# Interface mutations in a minibinder against a BrnT family toxin

A lone cysteine sits on a strand in the binding site of the target, a BrnT family toxin from Chromatiaceae. An 87-residue minibinder runs its N-terminal segment along this strand and lays its first helix between the strand and the target's C-terminal helix. Every structure and binding effect described here is computed, not measured.

Target sequence: MDFEWDETKRQANWRKHGVDFADAVEVFYDDLSCSMPDPDHHAEQRFLITGTDAFGRVLLVVYAQPDHQTIRLISARPATPAERRHYEQG

Starting binder: EITLNFDVSKLSGEDARLVLHRALSFFRPSHAAVRDGKASEESLKELKAGFMEAAANDEEQNFSPETLKVIDEALQQILEHQIRKLQ

In silico complex, binder last:
Amino acid sequence: MDFEWDETKRQANWRKHGVDFADAVEVFYDDLSCSMPDPDHHAEQRFLITGTDAFGRVLLVVYAQPDHQTIRLISARPATPAERRHYEQG
Amino acid sequence: EITLNFDVSKLSGEDARLVLHRALSFFRPSHAAVRDGKASEESLKELKAGFMEAAANDEEQNFSPETLKVIDEALQQILEHQIRKLQ
Repeated sequence: MDFEWDETKRQANWRKHGVDFADAVEVFYDDLSCSMPDPDHHAEQRFLITGTDAFGRVLLVVYAQPDHQTIRLISARPATPAERRHYEQG
Repeated sequence: EITLNFDVSKLSGEDARLVLHRALSFFRPSHAAVRDGKASEESLKELKAGFMEAAANDEEQNFSPETLKVIDEALQQILEHQIRKLQ
């Protein structure tokens, strides 16, 4: 699996969310991750994945898959308090 | 991991993100129960029902009936995944 991103978007994502795309790729190796189609796409189909990174954070990652072997990260952020409220009870 | 597949065309982006995290919240404990040899088809169905009741009664999110239906579809796909692992 190959990961790619726009370097300008990586830097903007870090400033906005405190998440480095290089660290966010670990979510794709989480056996407990969940993914689904993103309803907010435009010309290219996007997808949502949530799971845990190497630092133990639950992230939401928006990505595209331009081909079978390539994932393009578009944004990555920690889960919000509302998103986390129920999974930590488990 | 699990890839959920359902119609998202009627979901807002905010609700889609909440649906996904609700799915994760069920996936983790159901996975742990199967891994530890503590799950049955019946206990997994009961667990799903509890998560659906919590979603339906969530006064802060106040999910619409349409969004609750998508949550149910997501949890059902996870439930069926876990039941297949019991076999």

Each design is compared with its parent, the best design up to that point.

## E1P

Binder E1, at the N terminus, forms a backbone hydrogen bond with target D31 and rests against S33. The modeled complex suggests that E1P tightens binding, and this design becomes the parent. P1 lies against D31 without the hydrogen bond, and binder R17 loses its salt bridges to target D38 and D40. Proline may help by stiffening the terminus.

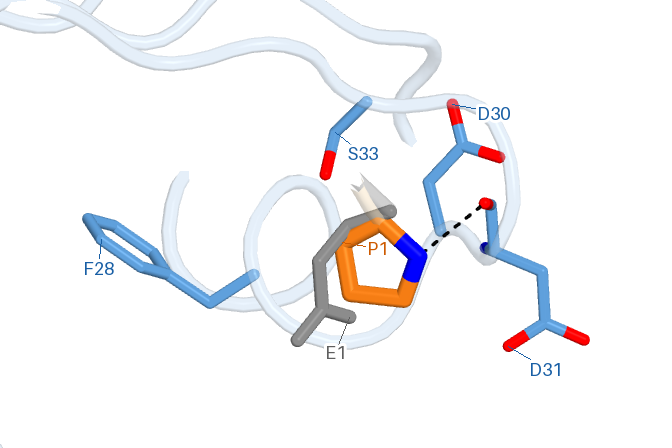
E1P near target F28, D30, D31 and S33, with the old side chain gray, the new one orange and target residues blue. In every panel, a dashed line is a polar contact in that particular model; the discussion ignores those that don't recur across predictions.

## S12M+R22L

Binder loop residue S12 grazes target P39, while R22 in the first helix leans on target H86 and hydrogen-bonds to it. The pair is annotated as affinity-neutral in the prediction, so the parent stays. M12 remains peripheral, L22 meets H86 without a hydrogen bond, and binder R17 regains both salt bridges. These changes may offset one another.

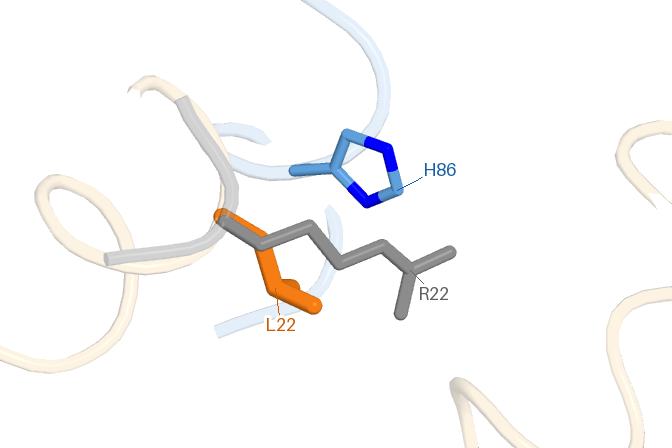
R22L beside target H86.

## N5H

N5, in the binder's N-terminal segment, only brushes target P37. The takeaway for N5H is that predicted binding holds steady, and the mutation is not kept. H5 finds no lasting partner, which suggests a minor role for this side chain, although binder R17 recovers its salt bridge to target D40.

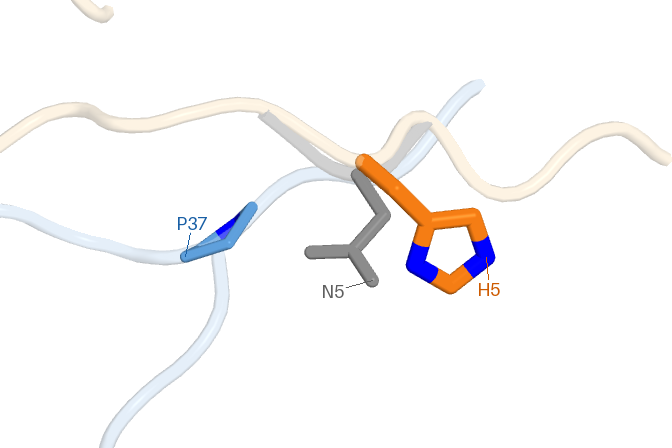
N5H beside target P37.

## D58L

In the parent, binder loop residue D58 makes marginal contact with target H86. The interaction made by the D58L variant is predicted to gain strength, making it the new parent. L58 only skims H86 and Q89, but binder L18, Q61 and F63 now close around H86, while S25 leaves it and H21 leaves target L60. Replacing the charge with leucine may let the loop settle against the target helix.

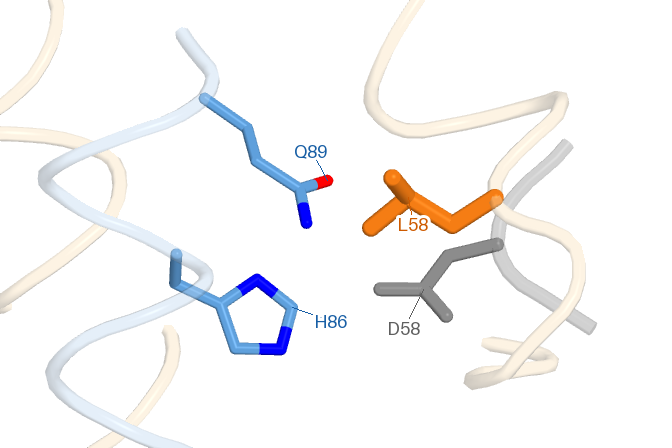
D58L near target H86 and Q89.

## L20S

L20, in the binder's first helix, nestles among target C34, S35, M36, L48, I49 and T50. Modeling suggests that L20S greatly loosens binding, and the parent stands. The variant has no reliable placement on the target. A small polar serine probably cannot fill this largely hydrophobic patch.

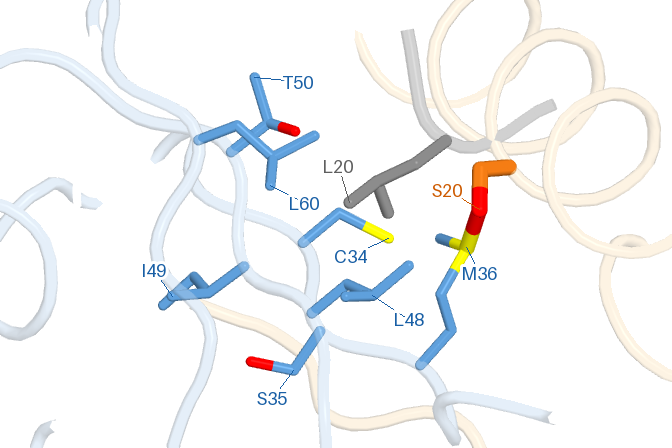
L20S among target C34, S35, M36, L48, I49, T50 and L60.

## F63L

Binder loop residue F63 rests on target H86. The computed annotation for F63L is affinity-reducing, so F63 stays. L63 makes no stable target contact. Binder L18 loses target A82 and E83, and H21 loses its hydrogen bond to target T50, though V19 gains contact with M36. The aromatic ring may both reach H86 and brace the first helix.

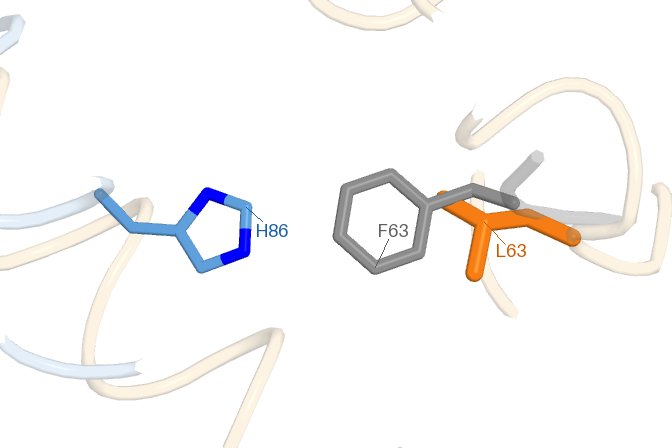
F63L beside target H86.

## F6W+E60Q

In the binder's loops, F6 lies against target M36 and E60 is just within reach of target R85. Here the takeaway is that predicted binding deteriorates sharply, and both mutations are dropped. No dependable bound structure emerges. Crowding by tryptophan or lost attraction to R85 could be responsible, but the two cannot be separated.

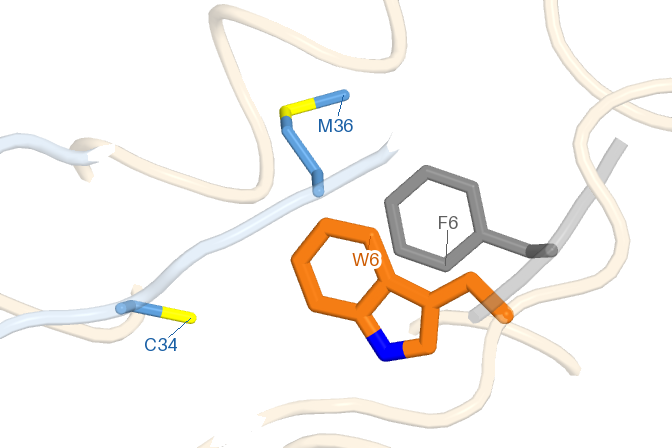
F6W near target C34 and M36.

## S25Q

S25, in the binder's first helix, touches target Y87. The S25Q interaction is expected to keep about the strength of the parent, which remains in place. Q25 hydrogen-bonds to the backbone of target R84 and R85, and binder H21 trades Y87 for L60 and A79. Binder L18 and Q61 come away from target H86, perhaps cancelling the benefit of the new bonds.

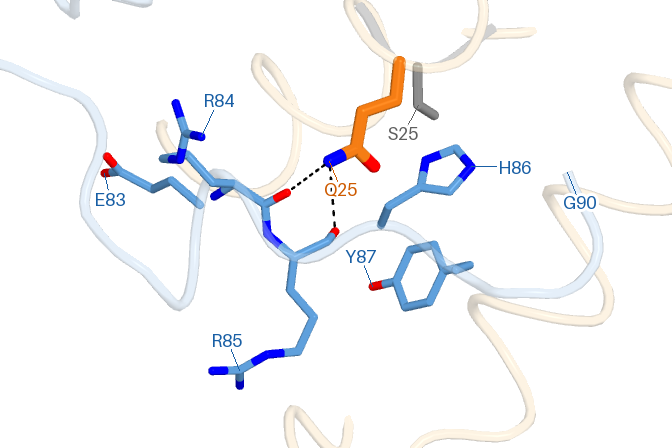
S25Q near target E83, R84, R85, H86, Y87 and G90.

## R22H

In the current parent, binder R22 lies on target H86 and hydrogen-bonds to the backbone of G90. The modeled complex indicates that R22H loosens binding, so arginine is retained. H22 touches and hydrogen-bonds to H86, but the G90 bond is gone and binder L18 loses target A82. The shorter, mostly neutral ring may fit the end of this target helix less well.

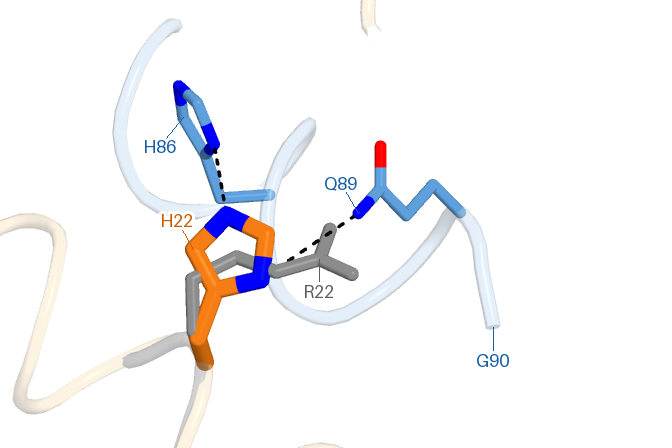
R22H near target H86, Q89 and G90.

## P1Q

The binder's terminal P1 sits against target D31. P1Q is annotated as affinity-reducing in the model, and proline stays. Q1 restores the backbone bond to D31 and adds hydrogen bonds to target S33 and the F28 backbone, while binder L18 loses target A82. Both glutamate and glutamine trail proline, so rigidity seems to matter more here than hydrogen bonding.

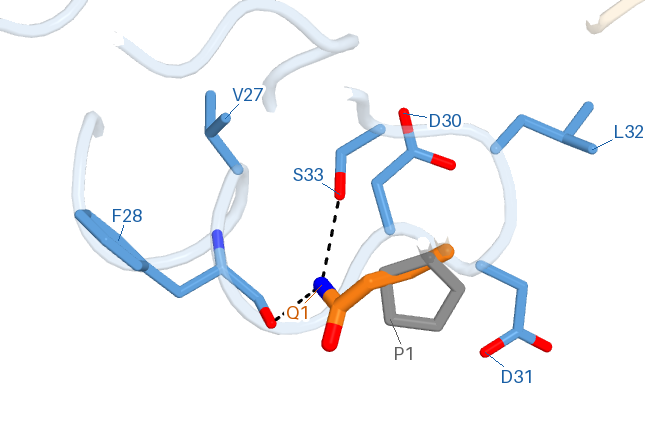
P1Q near target F28, D31 and S33.

## H21R

H21, in the binder's first helix, hydrogen-bonds to target T50 and fits against T50, E83 and Y87. The takeaway for H21R is a large deterioration in predicted binding, leaving the parent unchanged. R21 contacts E83 and H86 but not T50, and binder L18 loses target A82, E83 and H86. Arginine is probably too long for the space.

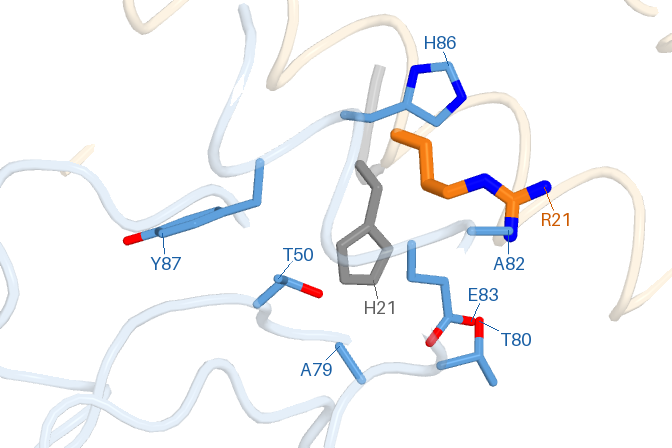
H21R among target T50, A82, E83, H86 and Y87.

## V8W

Binder loop residue V8 contacts target P37 and P39. The V8W interaction is computed to lose much strength against the parent, and valine is kept. W8 touches M36 and P37 and gives up P39, suggesting that the bulky indole does not fit where valine meets the two prolines.

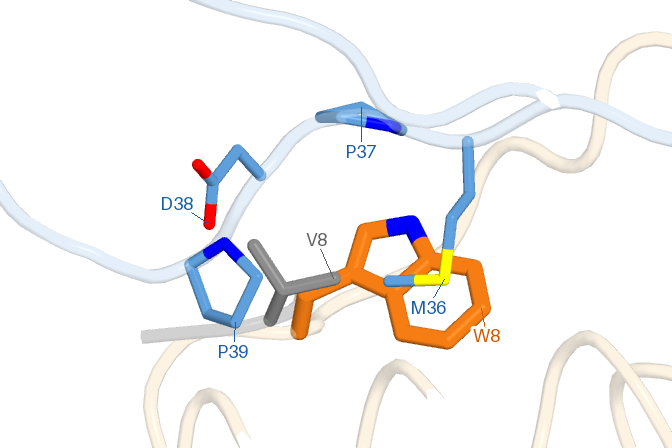
V8W near target M36, P37, D38 and P39.

## H31L

H31, late in the binder's first helix, leans on target L32. Modeling suggests that H31L loosens binding severely, so it is set aside. The variant cannot be placed with confidence. Leucine would seem a natural partner for L32, and the contacts do not explain the loss.

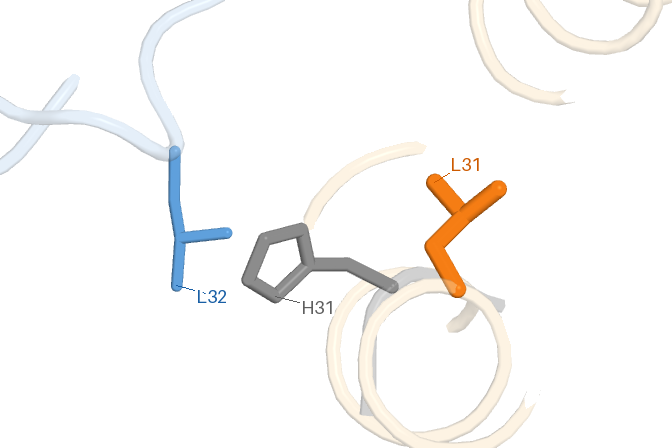
H31L beside target L32, with the variant laid onto the parent's pose.

## H21T

Binder H21 spans target T50, E83 and Y87, with a hydrogen bond to T50. The predicted annotation for H21T is affinity-reducing, and histidine remains. T21 keeps only the E83 contact, although binder R28 gains contact with target L32 and a hydrogen bond to Y87. Threonine, like arginine, loses T50, which points to histidine's reach and hydrogen-bond geometry as the useful features.

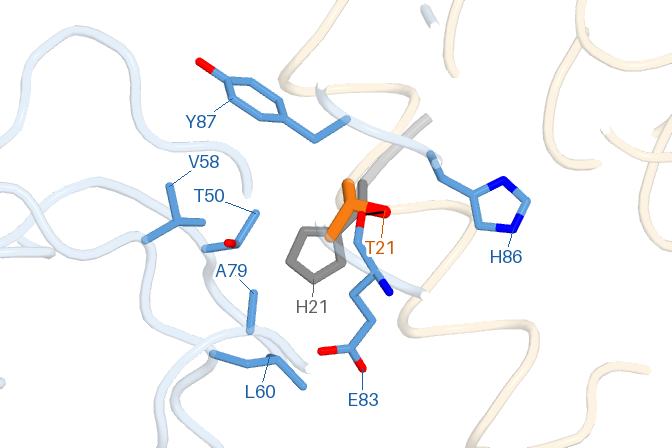
H21T among target T50, L60, A79, E83 and Y87.

## A23M

A23, in the binder's first helix, lightly touches target C34. The takeaway for A23M is that modeled binding deteriorates, so the parent is retained. M23 presses against C34, but binder H21 no longer sits snugly on target T50. The added bulk may nudge the helix out of position.

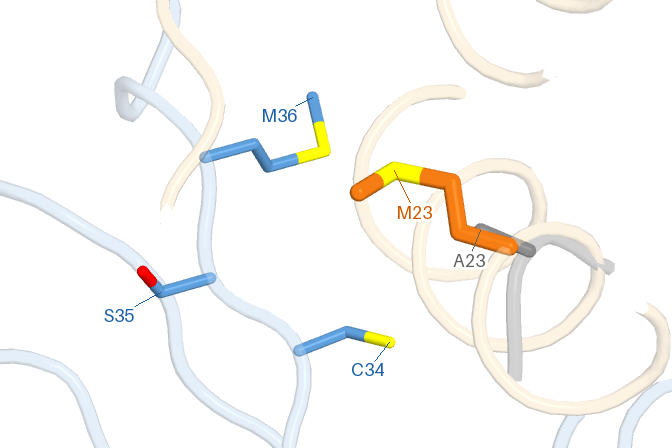
A23M near target C34, S35 and M36.

## T3S+P29N

T3, in the binder's N-terminal segment, hydrogen-bonds to target S35, while P29 in the first helix has no persistent target contact. The T3S+P29N interaction is predicted to gain strength, and both mutations carry forward. S3 keeps the bond, and N29 also lacks a steady partner. Binder S25 gains a hydrogen bond to the backbone of target Y87, and R28 gains a salt bridge to target D30 and contact with L32. Removing a helical proline may relax this stretch, but neither mutation is tested alone.

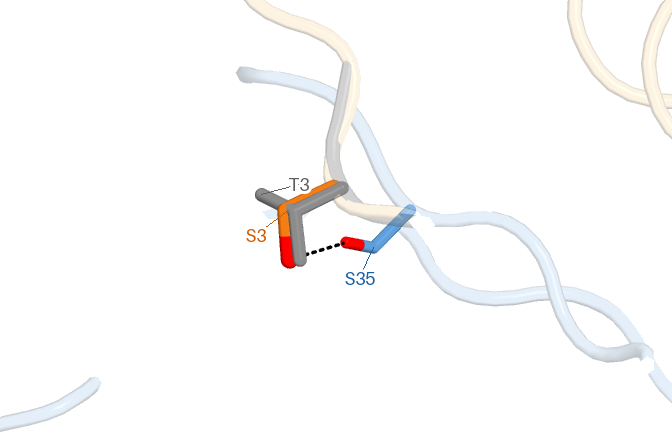
T3S beside target S35.

## R22M

In the new parent, binder R22 contacts and hydrogen-bonds to target H86. The modeled complex suggests that R22M loosens binding, and it is not adopted. M22 keeps the contact without the bond. That loss is at most a partial explanation, since H22 makes the bond yet falls behind, while L22 lacks it and is neutral alongside S12M.

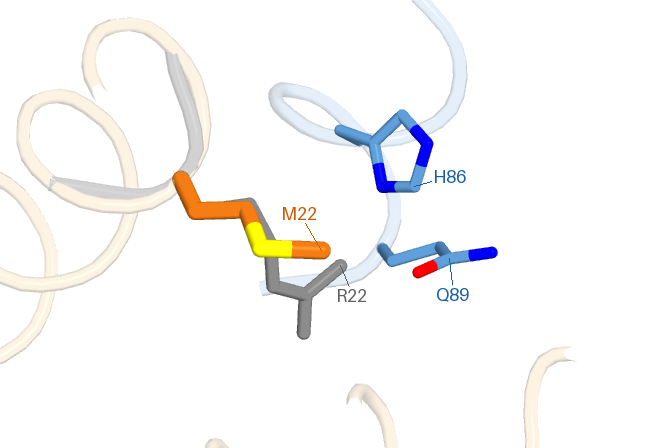
R22M near target H86 and Q89.

## E1P+T3S+P29N+D58L

The best design overall carries these four mutations. It is predicted to bind far better than the start, through a confidently modeled interface.

Final binder: PISLNFDVSKLSGEDARLVLHRALSFFRNSHAAVRDGKASEESLKELKAGFMEAAANLEEQNFSPETLKVIDEALQQILEHQIRKLQ

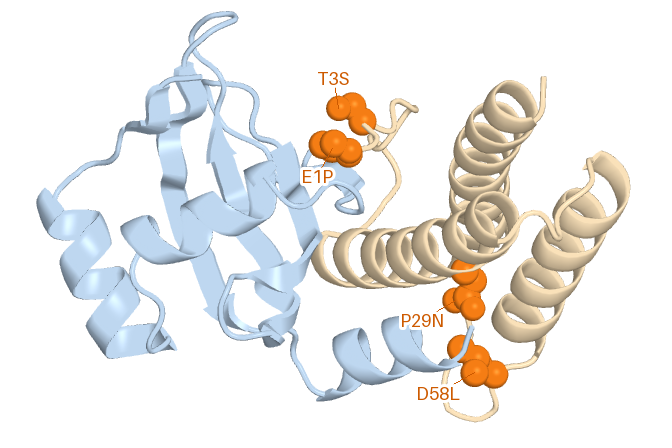
The final complex, with the target pale blue, the binder pale orange and the side chains of E1P+T3S+P29N+D58L as orange spheres.

## What the target wants from a binder

The predictions favor an N-terminal segment that pairs with the target's C34 strand through the backbones of binder I2 and L4. Proline is preferred at position 1, a small hydroxyl side chain serves at 3, and compact valine suits 8.

In the binder's first helix, they favor hydrophobic L20 on the target sheet and H21 hydrogen-bonded to target T50. Binder R17 and R28 flank this core, pairing with target D38 and D40 and with D30, respectively. Target H86 is best surrounded by binder L18, R22, Q61 and aromatic F63, with leucine rather than aspartate at 58.

The models disfavor serine at binder position 20, arginine or threonine at 21, histidine or methionine at 22, added bulk at 8 or 23, and leucine at 31 or 63. Extra hydrogen bonds from glutamine at 1 or 25 bring no predicted gain.